# Designing a nanobody against DivK

This site on DivK, a bacterial polar-differentiation response regulator, poses a mixed chemical problem. Helices bearing glutamates lie beside a strand with exposed backbone groups and hydrophobic side chains, so a binder must cover nonpolar surface without leaving polar groups unpartnered.

Target sequence: MAMPARILLVEHNPYNLELLSTLLEKEGYLTLGVTTLEAFDQALANAPIIHLALVDIDGFDRGIWLRCEALHARGIPLLVIAPGTSLAGRGESYRYGARGVLIKPLVTREVVTAIASLLEGSA

Starting nanobody: EVQLLESGGGLVQAGDSLRLSCAASGRTLDILIIGWFRQAPGKEREFVAAIQVYRGRTYYADSVKGRFTISRDNAKNTVYLQMNSLKPEDTAIYYCAADNIFPSDFQAVQPYYSYWGQGTQVTVSS

Computed backbone of the complex, before any changes:
């Protein structure tokens, strides 16, 4: 029996974090949610194996990119959520190791599909 | 830093009710989950109940469903555990715990809960 994948959720708005957690749990994933860069660092240092990170960069300062680089260095696939106001954010995300970028506003099925694709594609 | 202070424990008879309180102080805005764990003599610490801080979803161990209710007073940064129909097997030290990481597997004692109270003793005599 396969163990469920664990997804790190990084979202500065705690109500949105809890909604995303609920969505992904319904799809069969385990989640770890953080709203601050400090909690992000703590999760990377202390949590069980993380199979993918979903990072909403909206609302964080430039320190978010250092953490994205840390994910990449650990081999954790990174999916970035970016605001819809700039396509330049897509390029920036890939420079810091993102395997994919979702542009707000999010569609539930797109999020779920992107996560499943990256987890399967890691083989 | 977050400090958690439990109160409301004591000695009661089987069938009685008791209400535990957990007052949170310090940098509480980062806290995403608050819960209760208990440890009986000679046993491992086990999950009792938890509440999501922002959306208010509640979670219960099967052994306490229908008897225990967790609730939160946002204005006071206080979480309550109402324990009804107490049984001798509910005897334990009850710990309040909280975290700034929201785990979907919130029933695990480690590694998730970063902040713990010192515990309050509940003893249920037959």
């Amino acid at each position: 029996m396969a163990m469920p994948a664990r997804i790190l959720l990084v979202e500065h708005n705690p109500y949105n974090l809890e909604l995303l957690s609920t969505l992904l749990e319904k799809e069969g994933y385990l989640t770890l949610g953080v709203t601050t860069l400090e909690a992000f660092d703590q999760a990377l240092a202390n949590a069980p194996i993380i199979h993918l990170a979903l990072v909403d960069i909206d609302g964080f300062d430039r320190g978010i990119w250092l953490r994205c680089e840390a994910l990449h260095a650990r081999g954790i696939p990174l999916l970035v959520i970016a605001p819809g106001t700039s396509l330049a954010g897509r390029g920036e995300s890939y420079r810091y190791g993102a395997r994919g970028v979702l542009i707000k506003p999010l569609v539930t099925r797109e999020v779920v599909t992107a996560i499943a694709s990256l987890l399967e594609g890691s083989a | 830093e977050v400090q958690l202070l439990e109160s409301g424990g004591g000695l009661v008879q089987a069938g009685d009710s008791l209400r535990l309180s957990c007052a949170a102080s310090g940098r509480t805005l980062d806290i995403l989950i608050i819960g209760w764990f208990r440890q009986a003599p000679g046993k491992e610490r086990e999950f009792v109940a938890a509440i999501q801080v922002y959306r208010g979803r509640t979670y219960y161990a099967d052994s306490v469903k229908g008897r225990f209710t967790i609730s939160r007073d946002n204005a006071k940064n206080t979480v309550y555990l109402q324990m009804n129909s107490l049984k001798p097997e509910d005897t334990a030290i009850y710990y309040c715990a909280a975290d700034n990481i929201f785990p979907s597997d919130f029933q695990a004692v480690q590694p998730y809960y970063s902040y713990w109270g010192q515990g309050t003793q509940v003893t249920v005599s037959s």

All structures and binding changes here are computed predictions, not measurements. Numbering is sequential along each chain, without an antibody scheme. Each variant is compared with the baseline, the best design so far.

## 1. S104Q

Q: Binder Ser104, in CDR3, touches target Glu25 and Thr31, hydrogen-bonding to the Thr31 backbone through both its hydroxyl and its own backbone. If the budget covers only improvements, does S104Q qualify?

A: It doesn't; predicted binding falls sharply, and serine stays. The variant cannot be placed reliably. Glutamine may be too long to reproduce serine's close hydrogen bond.

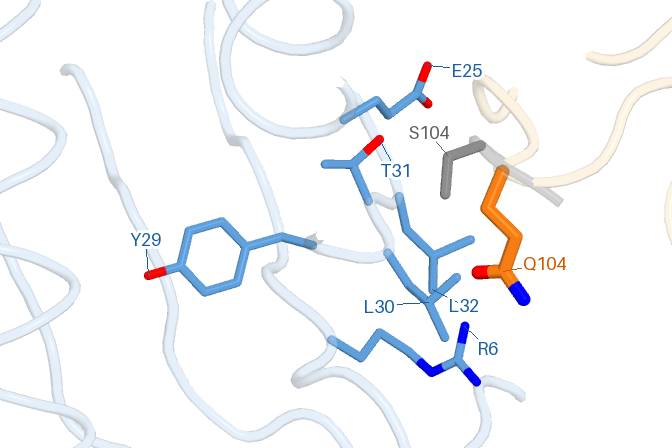
S104Q near target Glu25, Leu30 and Thr31, with the old side chain gray, the new one orange and target residues blue. The close-ups each come from a single predicted structure, whose polar contacts are dashed; the text goes by what most predictions agree on, which may be fewer bonds.

## 2. Y54N

Q: Binder Tyr54, in CDR2, rests against target Pro14 and Tyr15. Does Y54N make the nanobody bind better?

A: No, it is predicted to bind far worse, so tyrosine stays. No dependable arrangement emerges, but losing the aromatic ring probably uncovers this helical patch.

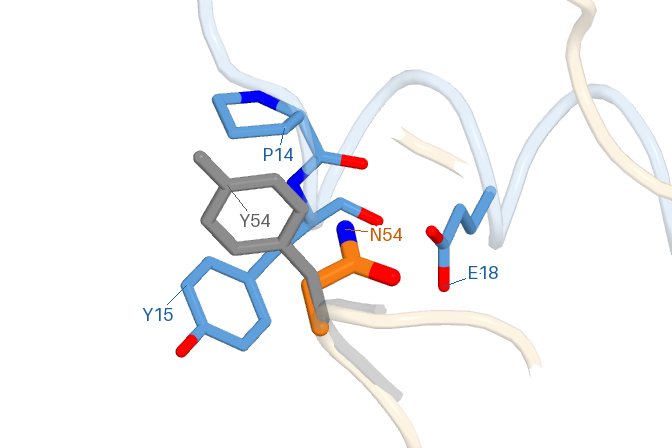
Y54N overlaid on the earlier pose, with target Pro14, Tyr15 and Glu18.

## 3. S104D

Q: Binder Ser104 bonds to target Thr31 beside Glu25. Should S104D go into affinity maturation?

A: No; it severely undermines predicted binding and is dropped. Its contacts are uncertain. Aspartate is larger, cannot donate serine's side-chain hydrogen bond and may repel target Glu25.

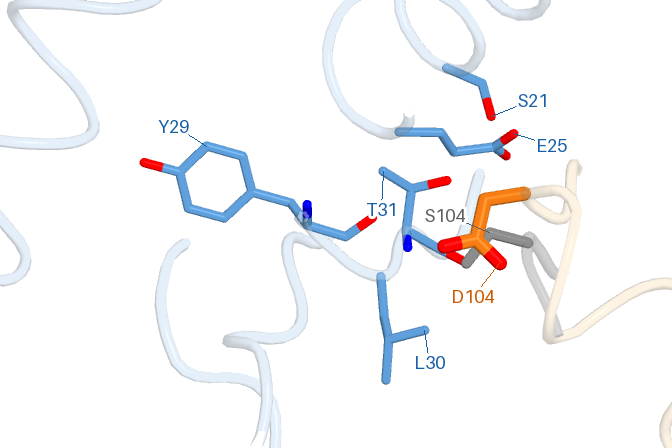
S104D overlaid on the earlier pose, with target Ser21, Glu25 and Thr31.

## 4. I101K

Q: Binder Ile101, in CDR3, nestles among target Leu32, Val34, Gln42 and Ala43. Does I101K strengthen, weaken or preserve binding?

A: It greatly weakens it, by this prediction, and isoleucine stays. The complex has no trustworthy geometry; burying a charge in this largely nonpolar patch is probably costly.

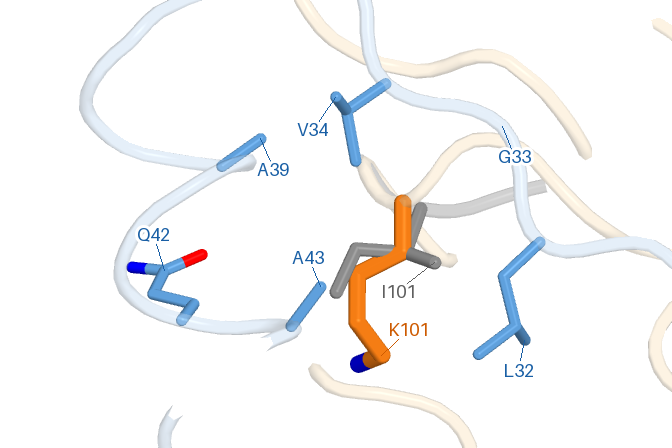
I101K overlaid on the earlier pose, with target Leu32, Val34, Gln42 and Ala43.

## 5. S104Y+Y112H

Q: In CDR3, Ser104 bonds to target Thr31, while Tyr112 touches target Leu32 and Pro48. Does S104Y+Y112H qualify as an improvement?

A: It doesn't; computed binding drops steeply, and the baseline stands. Placement is uncertain, and neither substitution is isolated, although crowding at position 104 would fit the earlier serine replacements.

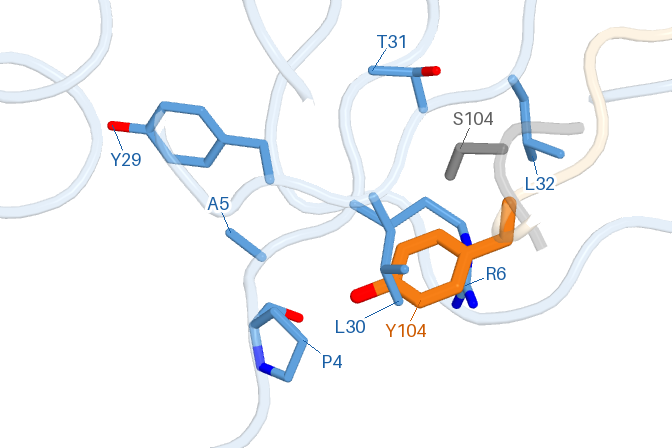
S104Y overlaid on the earlier pose, with target Arg6, Leu30 and Thr31.

## 6. L32F

Q: The binder's own Leu32, in CDR1, touches target Thr35. Does L32F give better binding?

A: No, predicted binding is far worse, so leucine stays. There are no reliable contacts to inspect, but the rigid ring may be too bulky here.

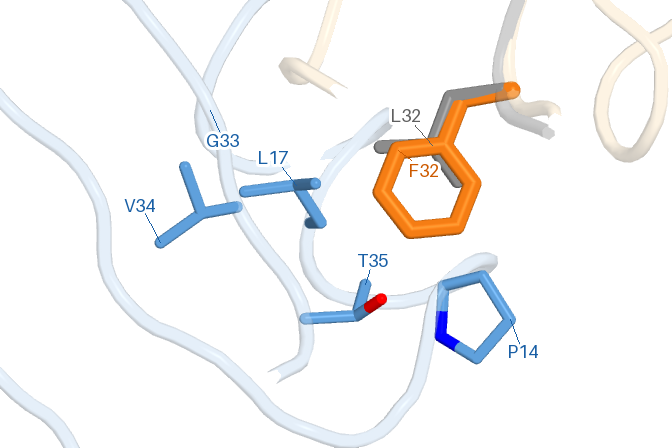
L32F overlaid on the earlier pose, with target Leu17, Val34 and Thr35.

## 7. P103Y

Q: Binder Pro103, in CDR3, only grazes target Thr31 and Leu32. Should P103Y go into affinity maturation?

A: Yes; it greatly boosts predicted binding and becomes the baseline. Tyr103 lies against target Leu32, which binder Tyr112 no longer covers, and binder Asp105 gains contact with target Leu30. The ring probably covers the hydrophobic strand better, and removing proline may also relax the loop.

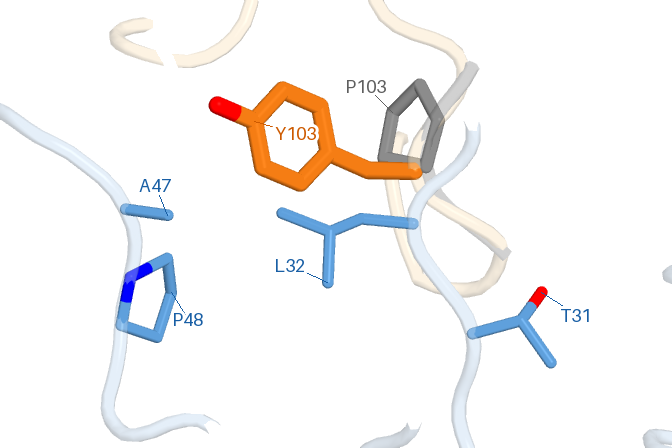
P103Y with target Thr31, Leu32, Ala47 and Pro48.

## 8. F102Y

Q: Binder Phe102, in CDR3, touches target Ser21 and pairs backbone to backbone with Gly33. Does F102Y strengthen, weaken or preserve binding?

A: It strengthens it, by this prediction, and joins the baseline. Tyr102 keeps both contacts while also touching and hydrogen-bonding to target Glu25. The added hydroxyl likely gives that carboxylate a partner without sacrificing the ring's fit.

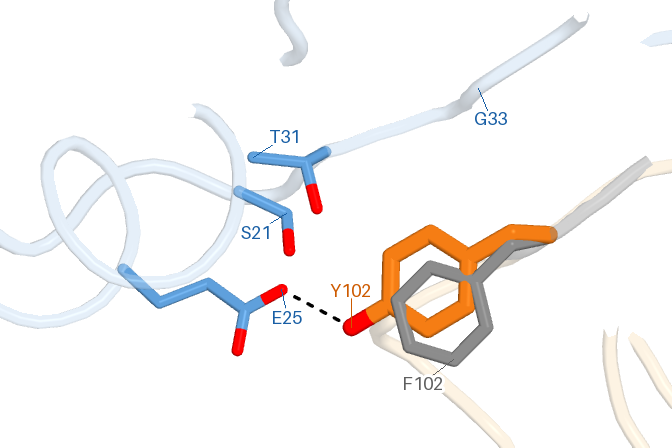
F102Y with target Ser21, Glu25, Thr31 and Gly33.

## 9. N100T+P111S

Q: In CDR3, Asn100 hydrogen-bonds to target Gln42, while Pro111 has no lasting target contact. On a budget reserved for gains, does N100T+P111S qualify?

A: It qualifies; predicted binding rises, and both substitutions carry forward. Thr100 merely brushes target Gly33, Val34, Ala39 and Gln42, and Ser111 makes no persistent contact. Elsewhere, binder Asp30, Leu32 and Phe106 gain contacts with target Thr36, Leu17 and Pro48, respectively. The loops may settle differently, but neither substitution can be credited alone.

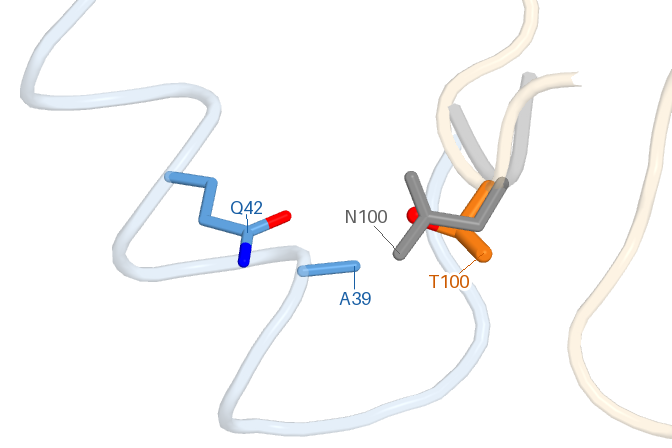
N100T with target Ala39 and Gln42.

## 10. R55S+F106L

Q: Binder Arg55, in CDR2, lies against target Tyr15, Glu18 and Leu19, with a backbone hydrogen bond to Glu18. Phe106, in CDR3, touches target Pro48. Does R55S+F106L bind better?

A: No, predicted binding stays about the same, and the baseline is kept. Ser55 touches only target Glu18, while Leu106 still meets Pro48. Binder Leu32 loses target Leu17, and binder Gln52 and Tyr54 lose their interactions with Glu18. The contacts don't explain why these losses cost so little.

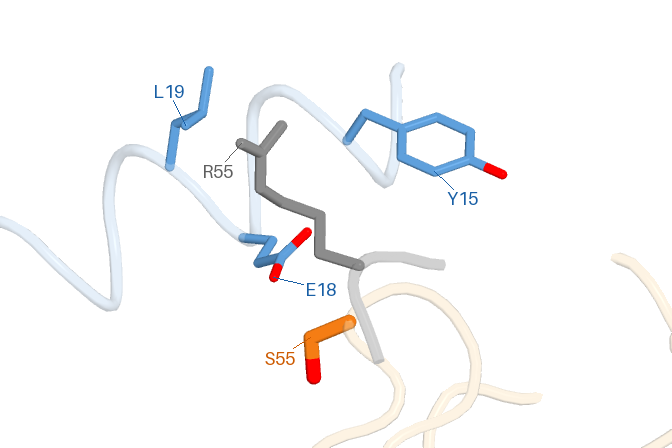
R55S with target Tyr15, Glu18 and Leu19.

## 11. Y54R

Q: Binder Tyr54 covers target Pro14 and Tyr15, and its backbone now bonds to Glu18. Does Y54R belong in affinity maturation?

A: No; it badly undermines modelled binding and is dropped. Arg54 keeps the backbone bond and touches target Pro14 and Glu18, but loses Tyr15. Binder Asp30 also loses target Thr36. Together with Y54N, this suggests that aromatic packing matters here, and that a positive charge near Glu18 cannot replace it.

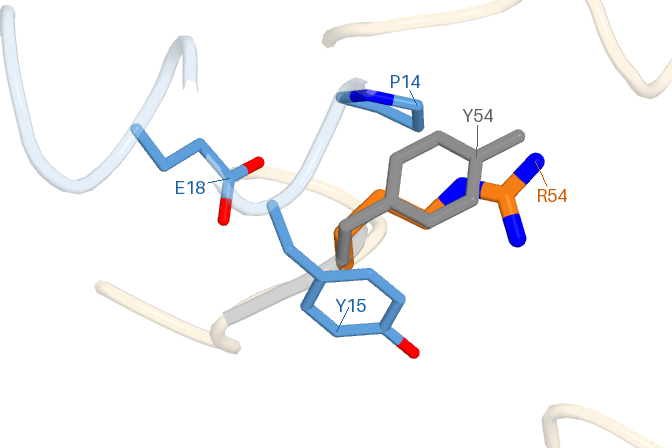
Y54R with target Pro14, Tyr15 and Glu18.

## 12. Y112F

Q: Binder Tyr112 now only skims target Pro48. Does Y112F strengthen, weaken or preserve binding?

A: It roughly preserves it, by this prediction, so tyrosine stays. Phe112 sits more fully against Pro48, and the hydroxyl appears dispensable.

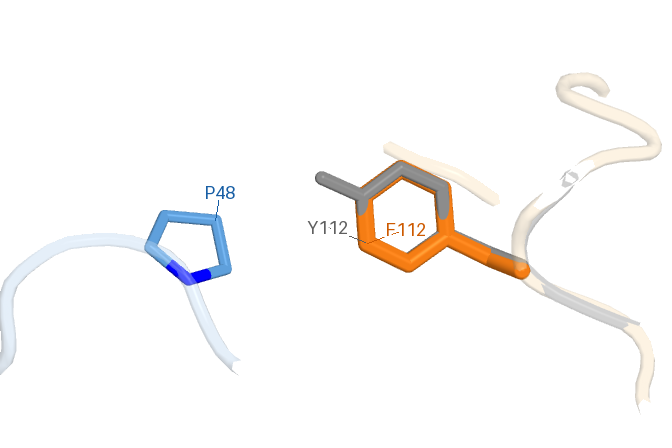
Y112F with target Pro48.

## 13. D30E

Q: Binder Asp30, in CDR1, touches target Thr36. With only gains worth funding, does D30E qualify?

A: It doesn't; predicted binding is essentially flat, and aspartate stays. Glu30 retains that contact but approaches the like-charged target Glu38. The extra reach seems to offer nothing useful.

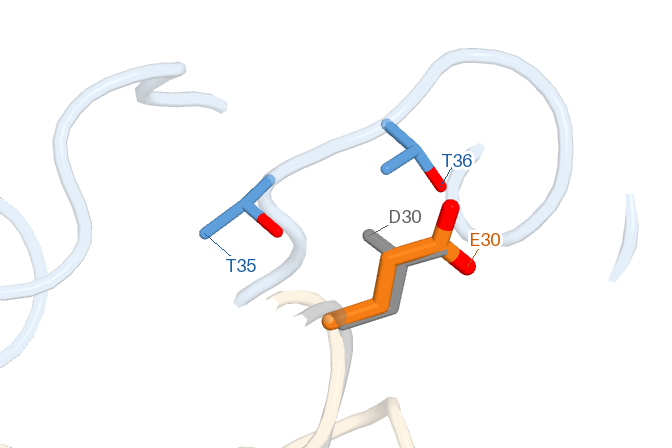
D30E with target Thr35 and Thr36.

## 14. R27K

Q: Binder Arg27, in CDR1, forms a salt bridge with target Glu38. Does R27K improve binding?

A: No, computed binding is about the same, so arginine stays. Lys27 has no stable target contact, suggesting that this bridge contributes little.

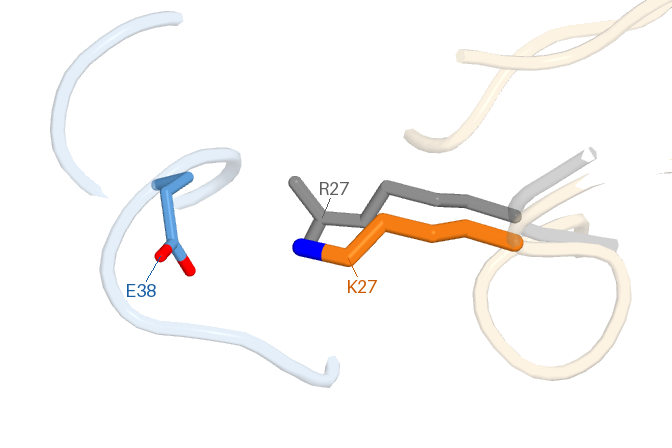
R27K with target Glu38.

## 15. D105Y

Q: Binder Asp105, in CDR3, forms a salt bridge with target Arg6 and touches Leu30. Should D105Y enter affinity maturation?

A: No; it strongly undermines predicted binding, and aspartate stays. Tyr105 still touches target Leu30, but the bridge disappears and binder Phe106 loses target Pro48. The charge pair probably helps anchor this stretch of loop.

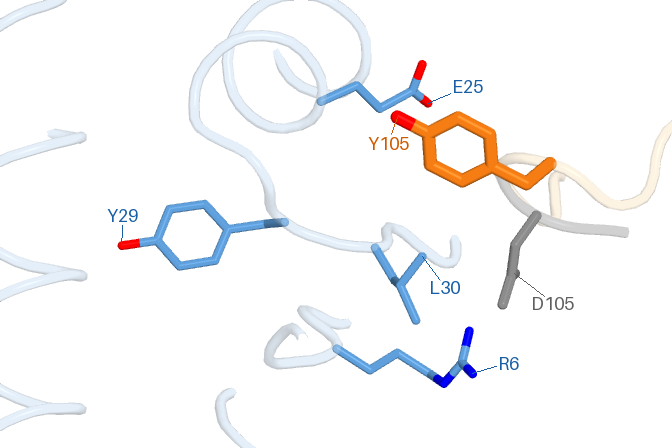
D105Y with target Arg6, Glu25, Tyr29 and Leu30.

## What DivK wants from a binder

The best design carries N100T+F102Y+P103Y+P111S. It has a confidently modelled interface and is predicted to bind far better than the start.

Final sequence: EVQLLESGGGLVQAGDSLRLSCAASGRTLDILIIGWFRQAPGKEREFVAAIQVYRGRTYYADSVKGRFTISRDNAKNTVYLQMNSLKPEDTAIYYCAADTIYYSDFQAVQSYYSYWGQGTQVTVSS

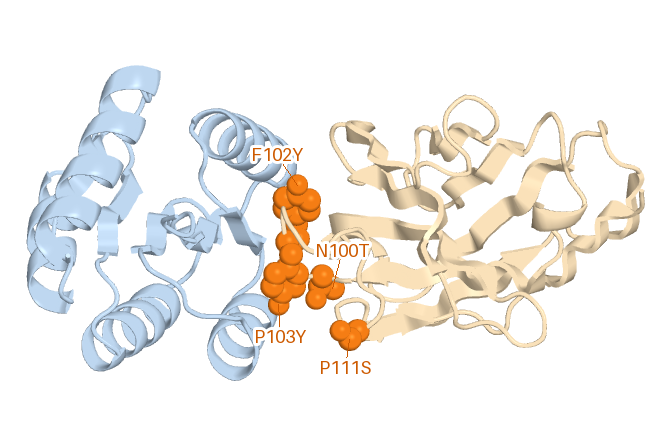
The final complex, with the target pale blue, the binder pale orange and side chains that differ from the start as orange spheres.

The predictions favor a CDR3 that pairs its backbone with target Thr31 and Gly33. Along it, they favor hydrophobic Ile101, a Tyr102 hydroxyl reaching target Glu25, a Tyr103 ring over target Leu32, small Ser104 donating a hydrogen bond, and acidic Asp105 facing target Arg6. Binder Thr100 and Ser111 are supported only as a pair. In the other loops, aromatic Tyr54 and aliphatic Leu32 are preferred, while binder positions 27, 30, 55, 106 and 112 tolerate some change.

The predictions argue against a positive charge at binder position 101, larger side chains at 104, phenylalanine at 32, and removing the ring at 54 or the carboxylate at 105.